# Shaping a minibinder against a bacterial DUF4242 protein

The target was a bacterial DUF4242 domain-containing protein.

Target sequence: MAKFLIVHQVGKELTLEATKPIAKAVKANHSVDAYWIRSWYVREEGKLYCEWDAKDAESIRRVIDKAAPDFPTEGIYKLDDEFMINSESFR

Starting minibinder: SQQDIAELDRLRQQLRAARTQGAIRRVLRQVAVVARRVLRENPRAGSGRVARGLLRRIRRMLRSPRITKKERPVFKWFLVIVALALQQ

Modelled complex:
Amino acid sequence: MAKFLIVHQVGKELTLEATKPIAKAVKANHSVDAYWIRSWYVREEGKLYCEWDAKDAESIRRVIDKAAPDFPTEGIYKLDDEFMINSESFR
Amino acid sequence: SQQDIAELDRLRQQLRAARTQGAIRRVLRQVAVVARRVLRENPRAGSGRVARGLLRRIRRMLRSPRITKKERPVFKWFLVIVALALQQ
Repeated sequence: MAKFLIVHQVGKELTLEATKPIAKAVKANHSVDAYWIRSWYVREEGKLYCEWDAKDAESIRRVIDKAAPDFPTEGIYKLDDEFMINSESFR
Repeated sequence: SQQDIAELDRLRQQLRAARTQGAIRRVLRQVAVVARRVLRENPRAGSGRVARGLLRRIRRMLRSPRITKKERPVFKWFLVIVALALQQ
């Protein structure tokens, strides 16, 4: 399992209410190989950033395609595990 | 309803196939009919609230002189969102 960042071009008009049916569908379609952790919305850019734990990018694509077909995806980026830097490690 | 879900799926596929501004606008007007029905039949439900947002977006897109290639993917997936909300 590795950490992934996914970027979706969802436009500037996404609302929390609109995310609920999507979130429920994604959770319902989780697999042992891919599951969604959390998301951040940058309204000014119309982008939704999603954190996933997954085996690979294809496992994520299978979940997304089942849960929300035509989800506008800019990219799926594998994160380097050794380069995850936390401020709490520094005092 | 299941009938609304199926109609939204058909309209999403028609939007994928649309190649002219006229065809795109025709699909958007048909989506507005469905969204108004969903809102009328589900005024307090999540599907009705999402349908209201979709109607607002359709009106904004139809006022534009040209619907861009960037707008179509966002709009298509909002059709999926309404359909998902109707299933719940």

All structures and changes in binding described here were computed, and none was checked by experiment.

## Charged contacts and binder helix 3

For R12D/R57K, predicted binding to the target was lower. R12, on binder helix 1, had rested against target P69 and formed a salt bridge with D70, while R57, on helix 3, had paired with target E13. The variant could not be placed reliably. An aspartate facing D70 would plausibly be repelled, though the lysine may also have mattered.

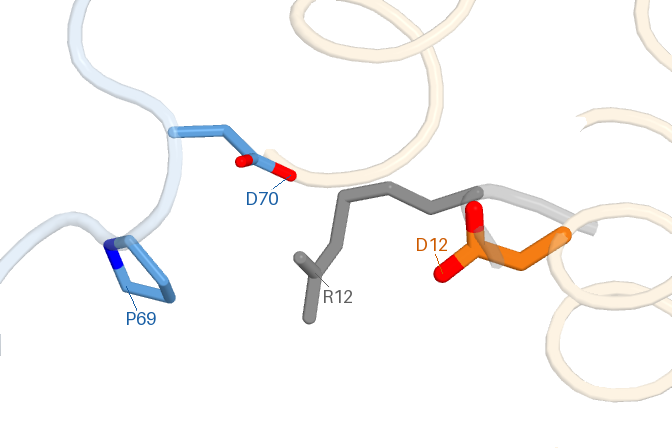
R12D overlaid on the earlier pose near target P69 and D70, with the old side chain gray, the new one orange and target residues blue. In every panel, a dashed line is a polar contact in that particular model; the text follows the consensus of the predictions, so the two can differ.

The V31A/V50I variant, also built from the starting design, was predicted to be the stronger binder. Binder position 31, on helix 2, made no lasting target contact in either form. On helix 3, V50 had only grazed target E17 and A18, whereas the longer isoleucine packed against both and reached P21, a likely source of the gain. Both mutations were kept.

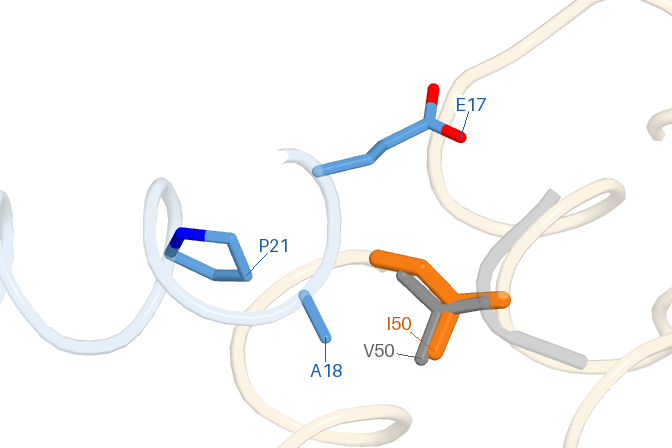
V50I beside target E17, A18 and P21.

With R49H/K76H in place, predicted binding fell sharply. R49, on binder helix 3, had lain along target E17 in a salt bridge, and K76, on helix 4, had brushed target D70. No dependable complex emerged. Histidine, shorter and mostly uncharged, probably suited these acidic neighbors poorly.

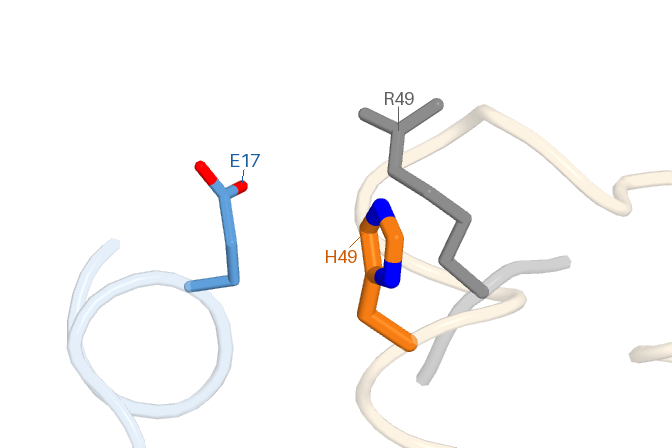
R49H beside target E17.

## Binder helix 4 and the target's nonpolar patch

Per the model, I50V/I67V/W77T probably enhanced recognition of the target. Binder V50 held on to target A18 alone, and loop position 67 still made no stable contact. On helix 4, threonine kept the tryptophan's contacts with target V10, F71 and P72 but gave up L14 and I22. Binder P73 now met target Q9 and P72, and binder V80 exchanged target P69 for F71. Removing the bulky ring may have let the helix settle, although the mutations' effects were not separated. This became the best design so far.

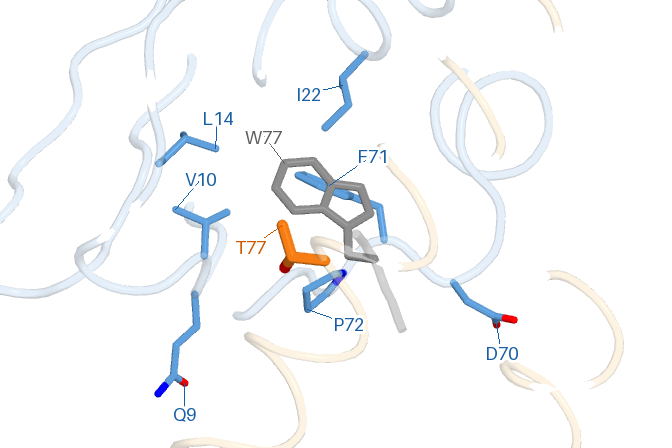
W77T among target V10, L14, I22, F71 and P72.

As a result of R57Q/I81N/Q88F, much predicted affinity was lost. Binder R57 had paired with target E13, and I81, on helix 4, had packed against target A18 and I22. The binder's terminal Q88 had touched target P21 and K24 and hydrogen-bonded to the P21 backbone. The variant's placement was uncertain, but each mutation removed chemistry those contacts used: a charge, a nonpolar surface or an amide.

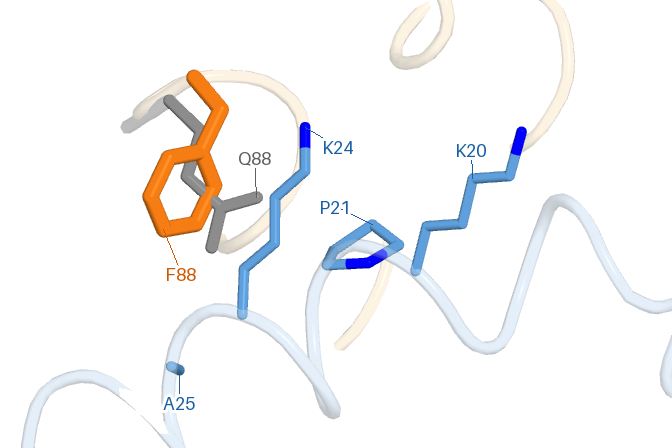
Q88F overlaid on the earlier pose near target K20, P21, K24 and A25.

For V80K, computed binding was far lower. This helix 4 valine had nestled against target A68, D70 and F71, and its replacement left no reliable binding arrangement. Despite the nearby aspartate, a long, charged lysine probably fitted badly among otherwise nonpolar neighbors.

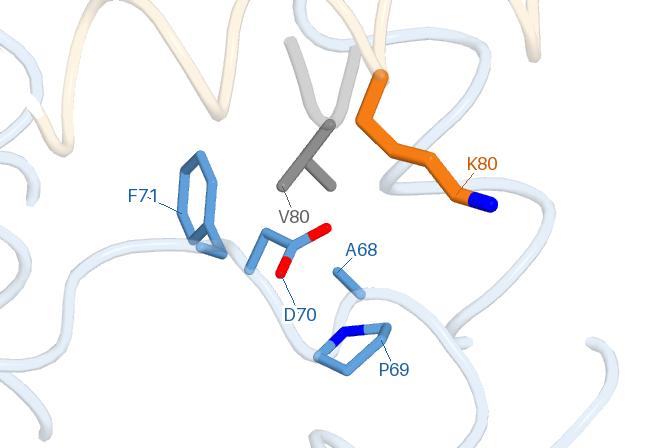
V80K beside target A68, P69, D70 and F71.

The K70Q/V74M/K76Y variant, built from the best design so far, was predicted to be much the weaker binder. Along binder helix 4, K70 had skimmed target Q9, V74 had fitted against target V10 and G11, and K76 had leaned on target D70. With no trustworthy structure, crowding by methionine and the loss of positive charge near D70 remained only possible explanations.

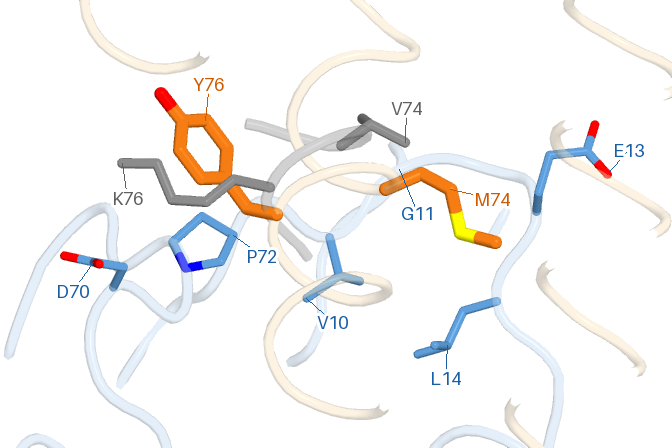
V74M and K76Y near target V10, G11, D70 and P72.

With T77A in place, predicted binding rose. The alanine, on helix 4, let go of target V10 but retained F71 and P72, and binder I81 gained contact with target F71. This lone mutation suggested that a small, nonpolar residue here helped its neighbors pack. It was carried forward.

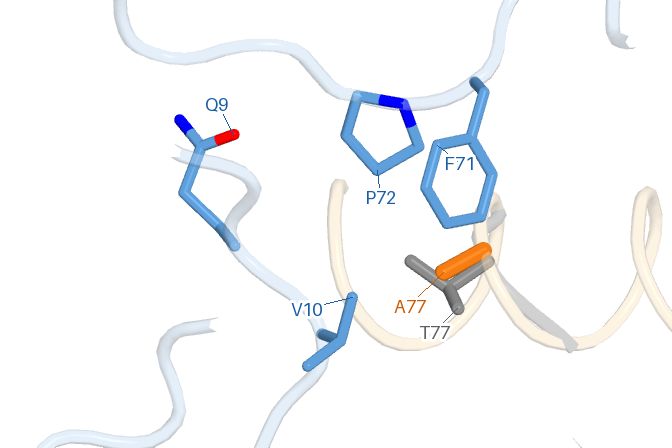
T77A beside target Q9, V10, F71 and P72.

Per the model, R49L/V80L probably impaired recognition severely. Binder L49 still touched target E17 but could not form the salt bridge. Binder L80 added target P69 to A68 and F71, yet binder P73 lost target Q9 and P72, and binder I81 lost target F71. The larger residue may have propped helix 4 away, compounding the missing charge.

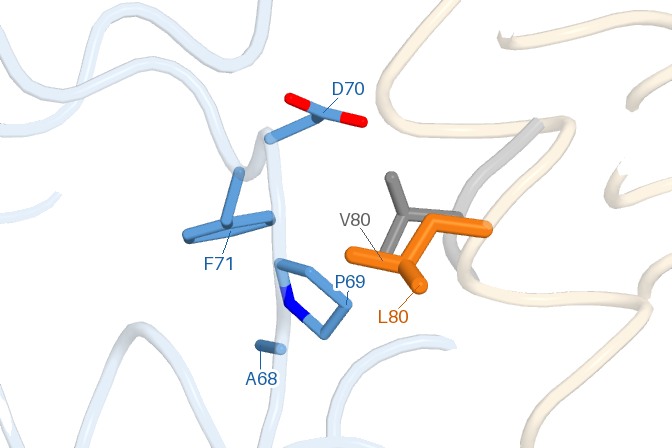
V80L beside target A68, P69, D70 and F71.

As a result of I81G, a great deal of predicted affinity was lost. The isoleucine had packed against target A18 and F71, while glycine merely grazed A18, P21 and I22. Binder K76 also parted from target D70. Deleting the side chain probably left a gap over the nonpolar patch, and glycine may have loosened helix 4.

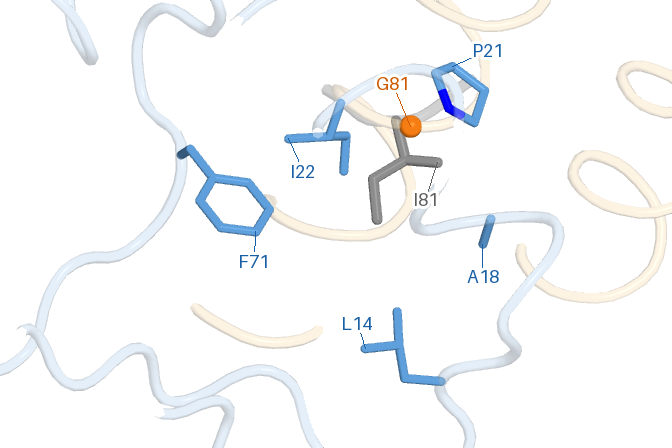
I81G among target L14, A18, P21, I22 and F71.

For P73F/K76Q/A77L, modelled binding was much lower. On binder helix 4, P73 had contacted target Q9 and P72, K76 target D70, and A77 target F71 and P72. The variant found no convincing fit. Large side chains at 73 and 77 may have crowded the target loops, though losing the lysine could also have contributed.

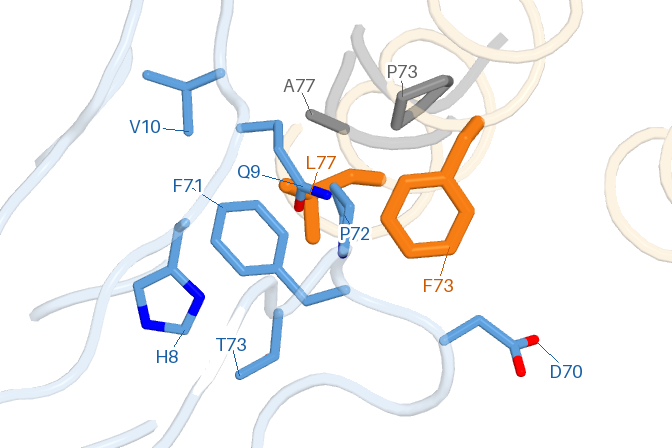
A77L and P73F overlaid on the earlier pose near target Q9, V10, F71 and P72.

## The target helix and neighboring loops

The G46R/V50I variant was built from the best design so far and was predicted to bind more strongly. On binder helix 3, G46 had scarcely reached target E17, whereas arginine stretched across E17, K20 and P21. Binder I50 kept target A18 and, like binder I81, gained target P21. The added packing apparently outweighed any repulsion between the arginine and target K20 and K24. Both mutations were retained.

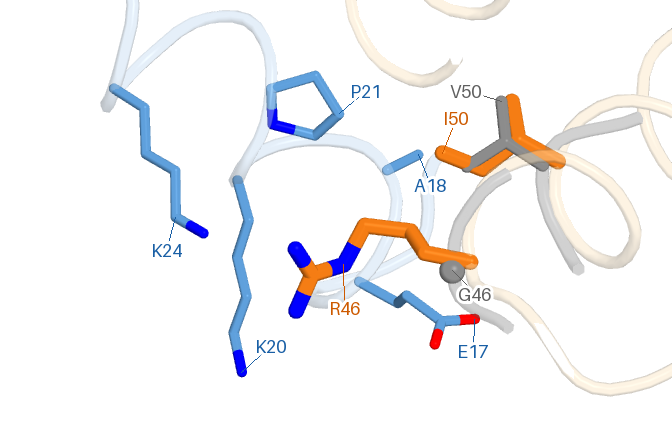
G46R and V50I beside target E17, A18, K20, P21 and K24.

With R49E/I50A in place, predicted binding fell. Both helix 3 positions lost their hold, 49 on target E17 and 50 on target A18 and P21. Binder R46 took over the salt bridge to E17, but this seemingly could not offset the reversed charge and reduced packing.

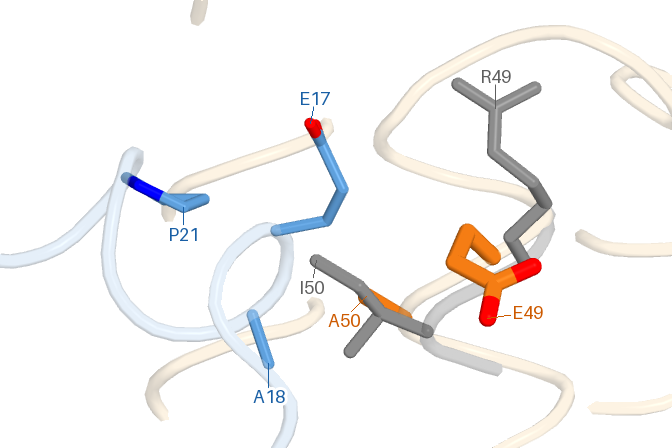
I50A and R49E beside target E17, A18 and P21.

Per the model, R57N/V74L/A85W probably weakened recognition greatly. Binder R57 had paired with target E13, while on helix 4, V74 had met target V10 and G11, and A85 target P21. The new contacts could not be established, leaving both the lost charge and the added bulk as possible causes.

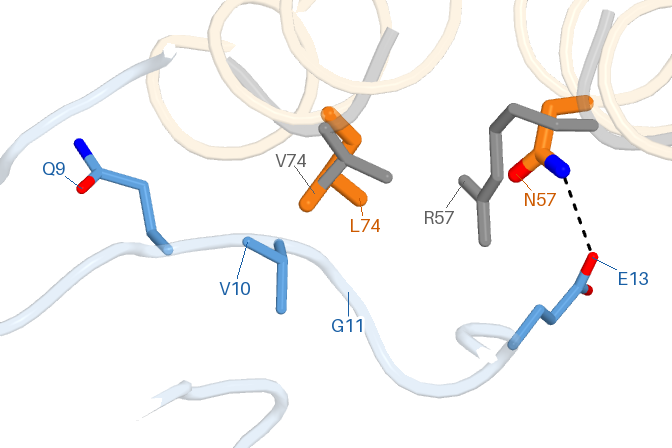
V74L and R57N near target Q9, V10, G11 and E13.

As a result of F78Y, predicted affinity was neither appreciably gained nor lost. The helix 4 phenylalanine had lightly touched target V10 and E13, and tyrosine did likewise while also brushing L14. Its hydroxyl seemed to add little, and F78 stayed.

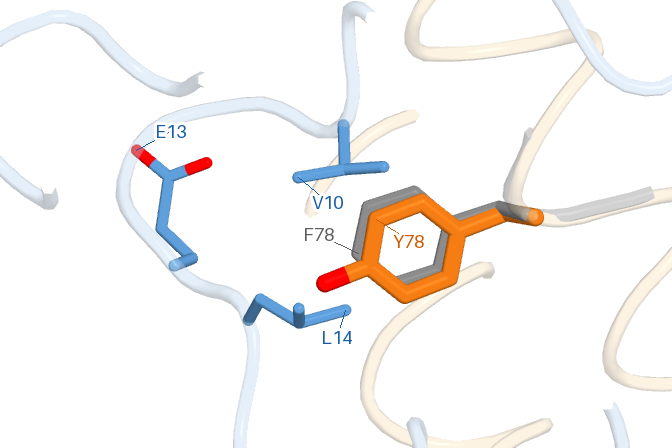
F78Y beside target V10, E13 and L14.

For R57A/A85T, predicted binding was lower. Binder A57 kept only a glancing contact with target E13 in place of the salt bridge. Binder T85 rested on target P21 as alanine had, but binder I81 lost that contact. Either change could have contributed.

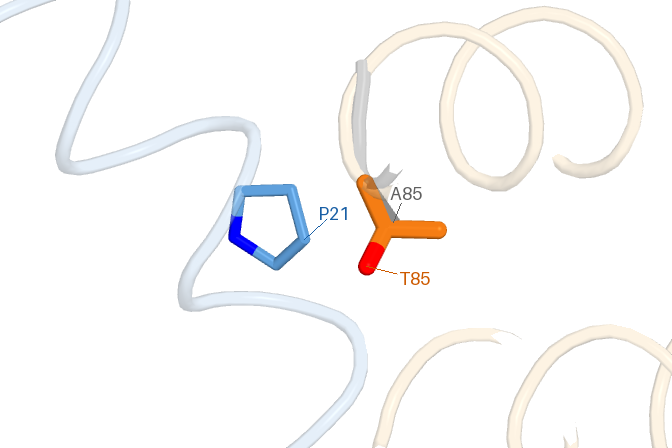
A85T beside target P21.

The R16G/P73A/K76T variant, built from the best design so far, was predicted to bind far more weakly. R16, on binder helix 1, had formed a salt bridge with target D70. On helix 4, K76 had also touched D70, and P73 had met target Q9 and P72. No reliable complex was obtained, perhaps because so much support for these loops was removed together.

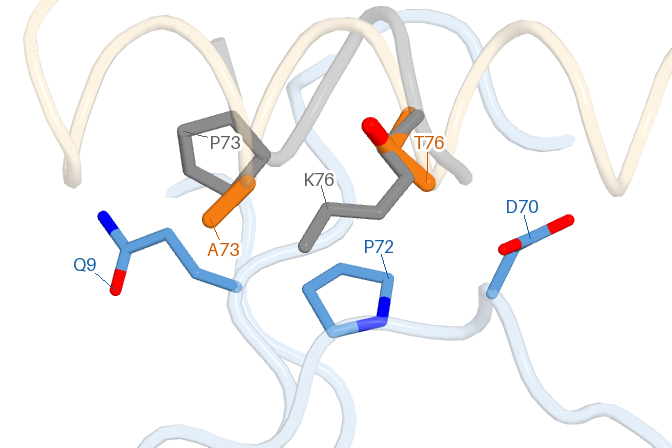
P73A and K76T beside target Q9, D70 and P72.

## The whole interface

The best design overall was the G46R/V50I variant. It differed from the start by V31A/G46R/V50I/I67V/W77A and was predicted to bind far better, with a confidently modelled interface.

Final sequence: SQQDIAELDRLRQQLRAARTQGAIRRVLRQAAVVARRVLRENPRARSGRIARGLLRRIRRMLRSPRVTKKERPVFKAFLVIVALALQQ

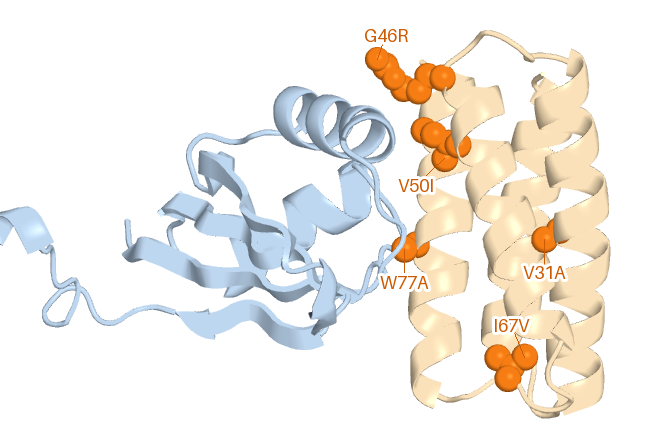
The final complex, with the target pale blue, the binder pale orange and side chains that differ from the start as orange spheres.

The predictions favored a closely fitted, nonpolar face on binder helix 4. Single mutations gave the clearest evidence: a small alanine at 77 against target F71 and P72, valine over lysine at 80 against target A68 and F71, and a substantial hydrophobic side chain at 81 against target A18, P21, I22 and F71. Binder P73, V74, L84 and A85 completed this face, with Q88 hydrogen-bonding to the target backbone. On helix 3, combined mutations pointed to R46 and I50 for covering the target helix, although one improved variant carried V50.

Around this core, the predictions favored positive binder residues facing the target's acids: R12, R16 and K76 at D70, R49 at E17, and R57 and R60 at E13. They argued against lysine at binder position 80 and glycine at 81. Less certainly, because the mutations came in groups, they also argued against removing those positive charges or adding bulk at 73, 74, 77, 80 or 85.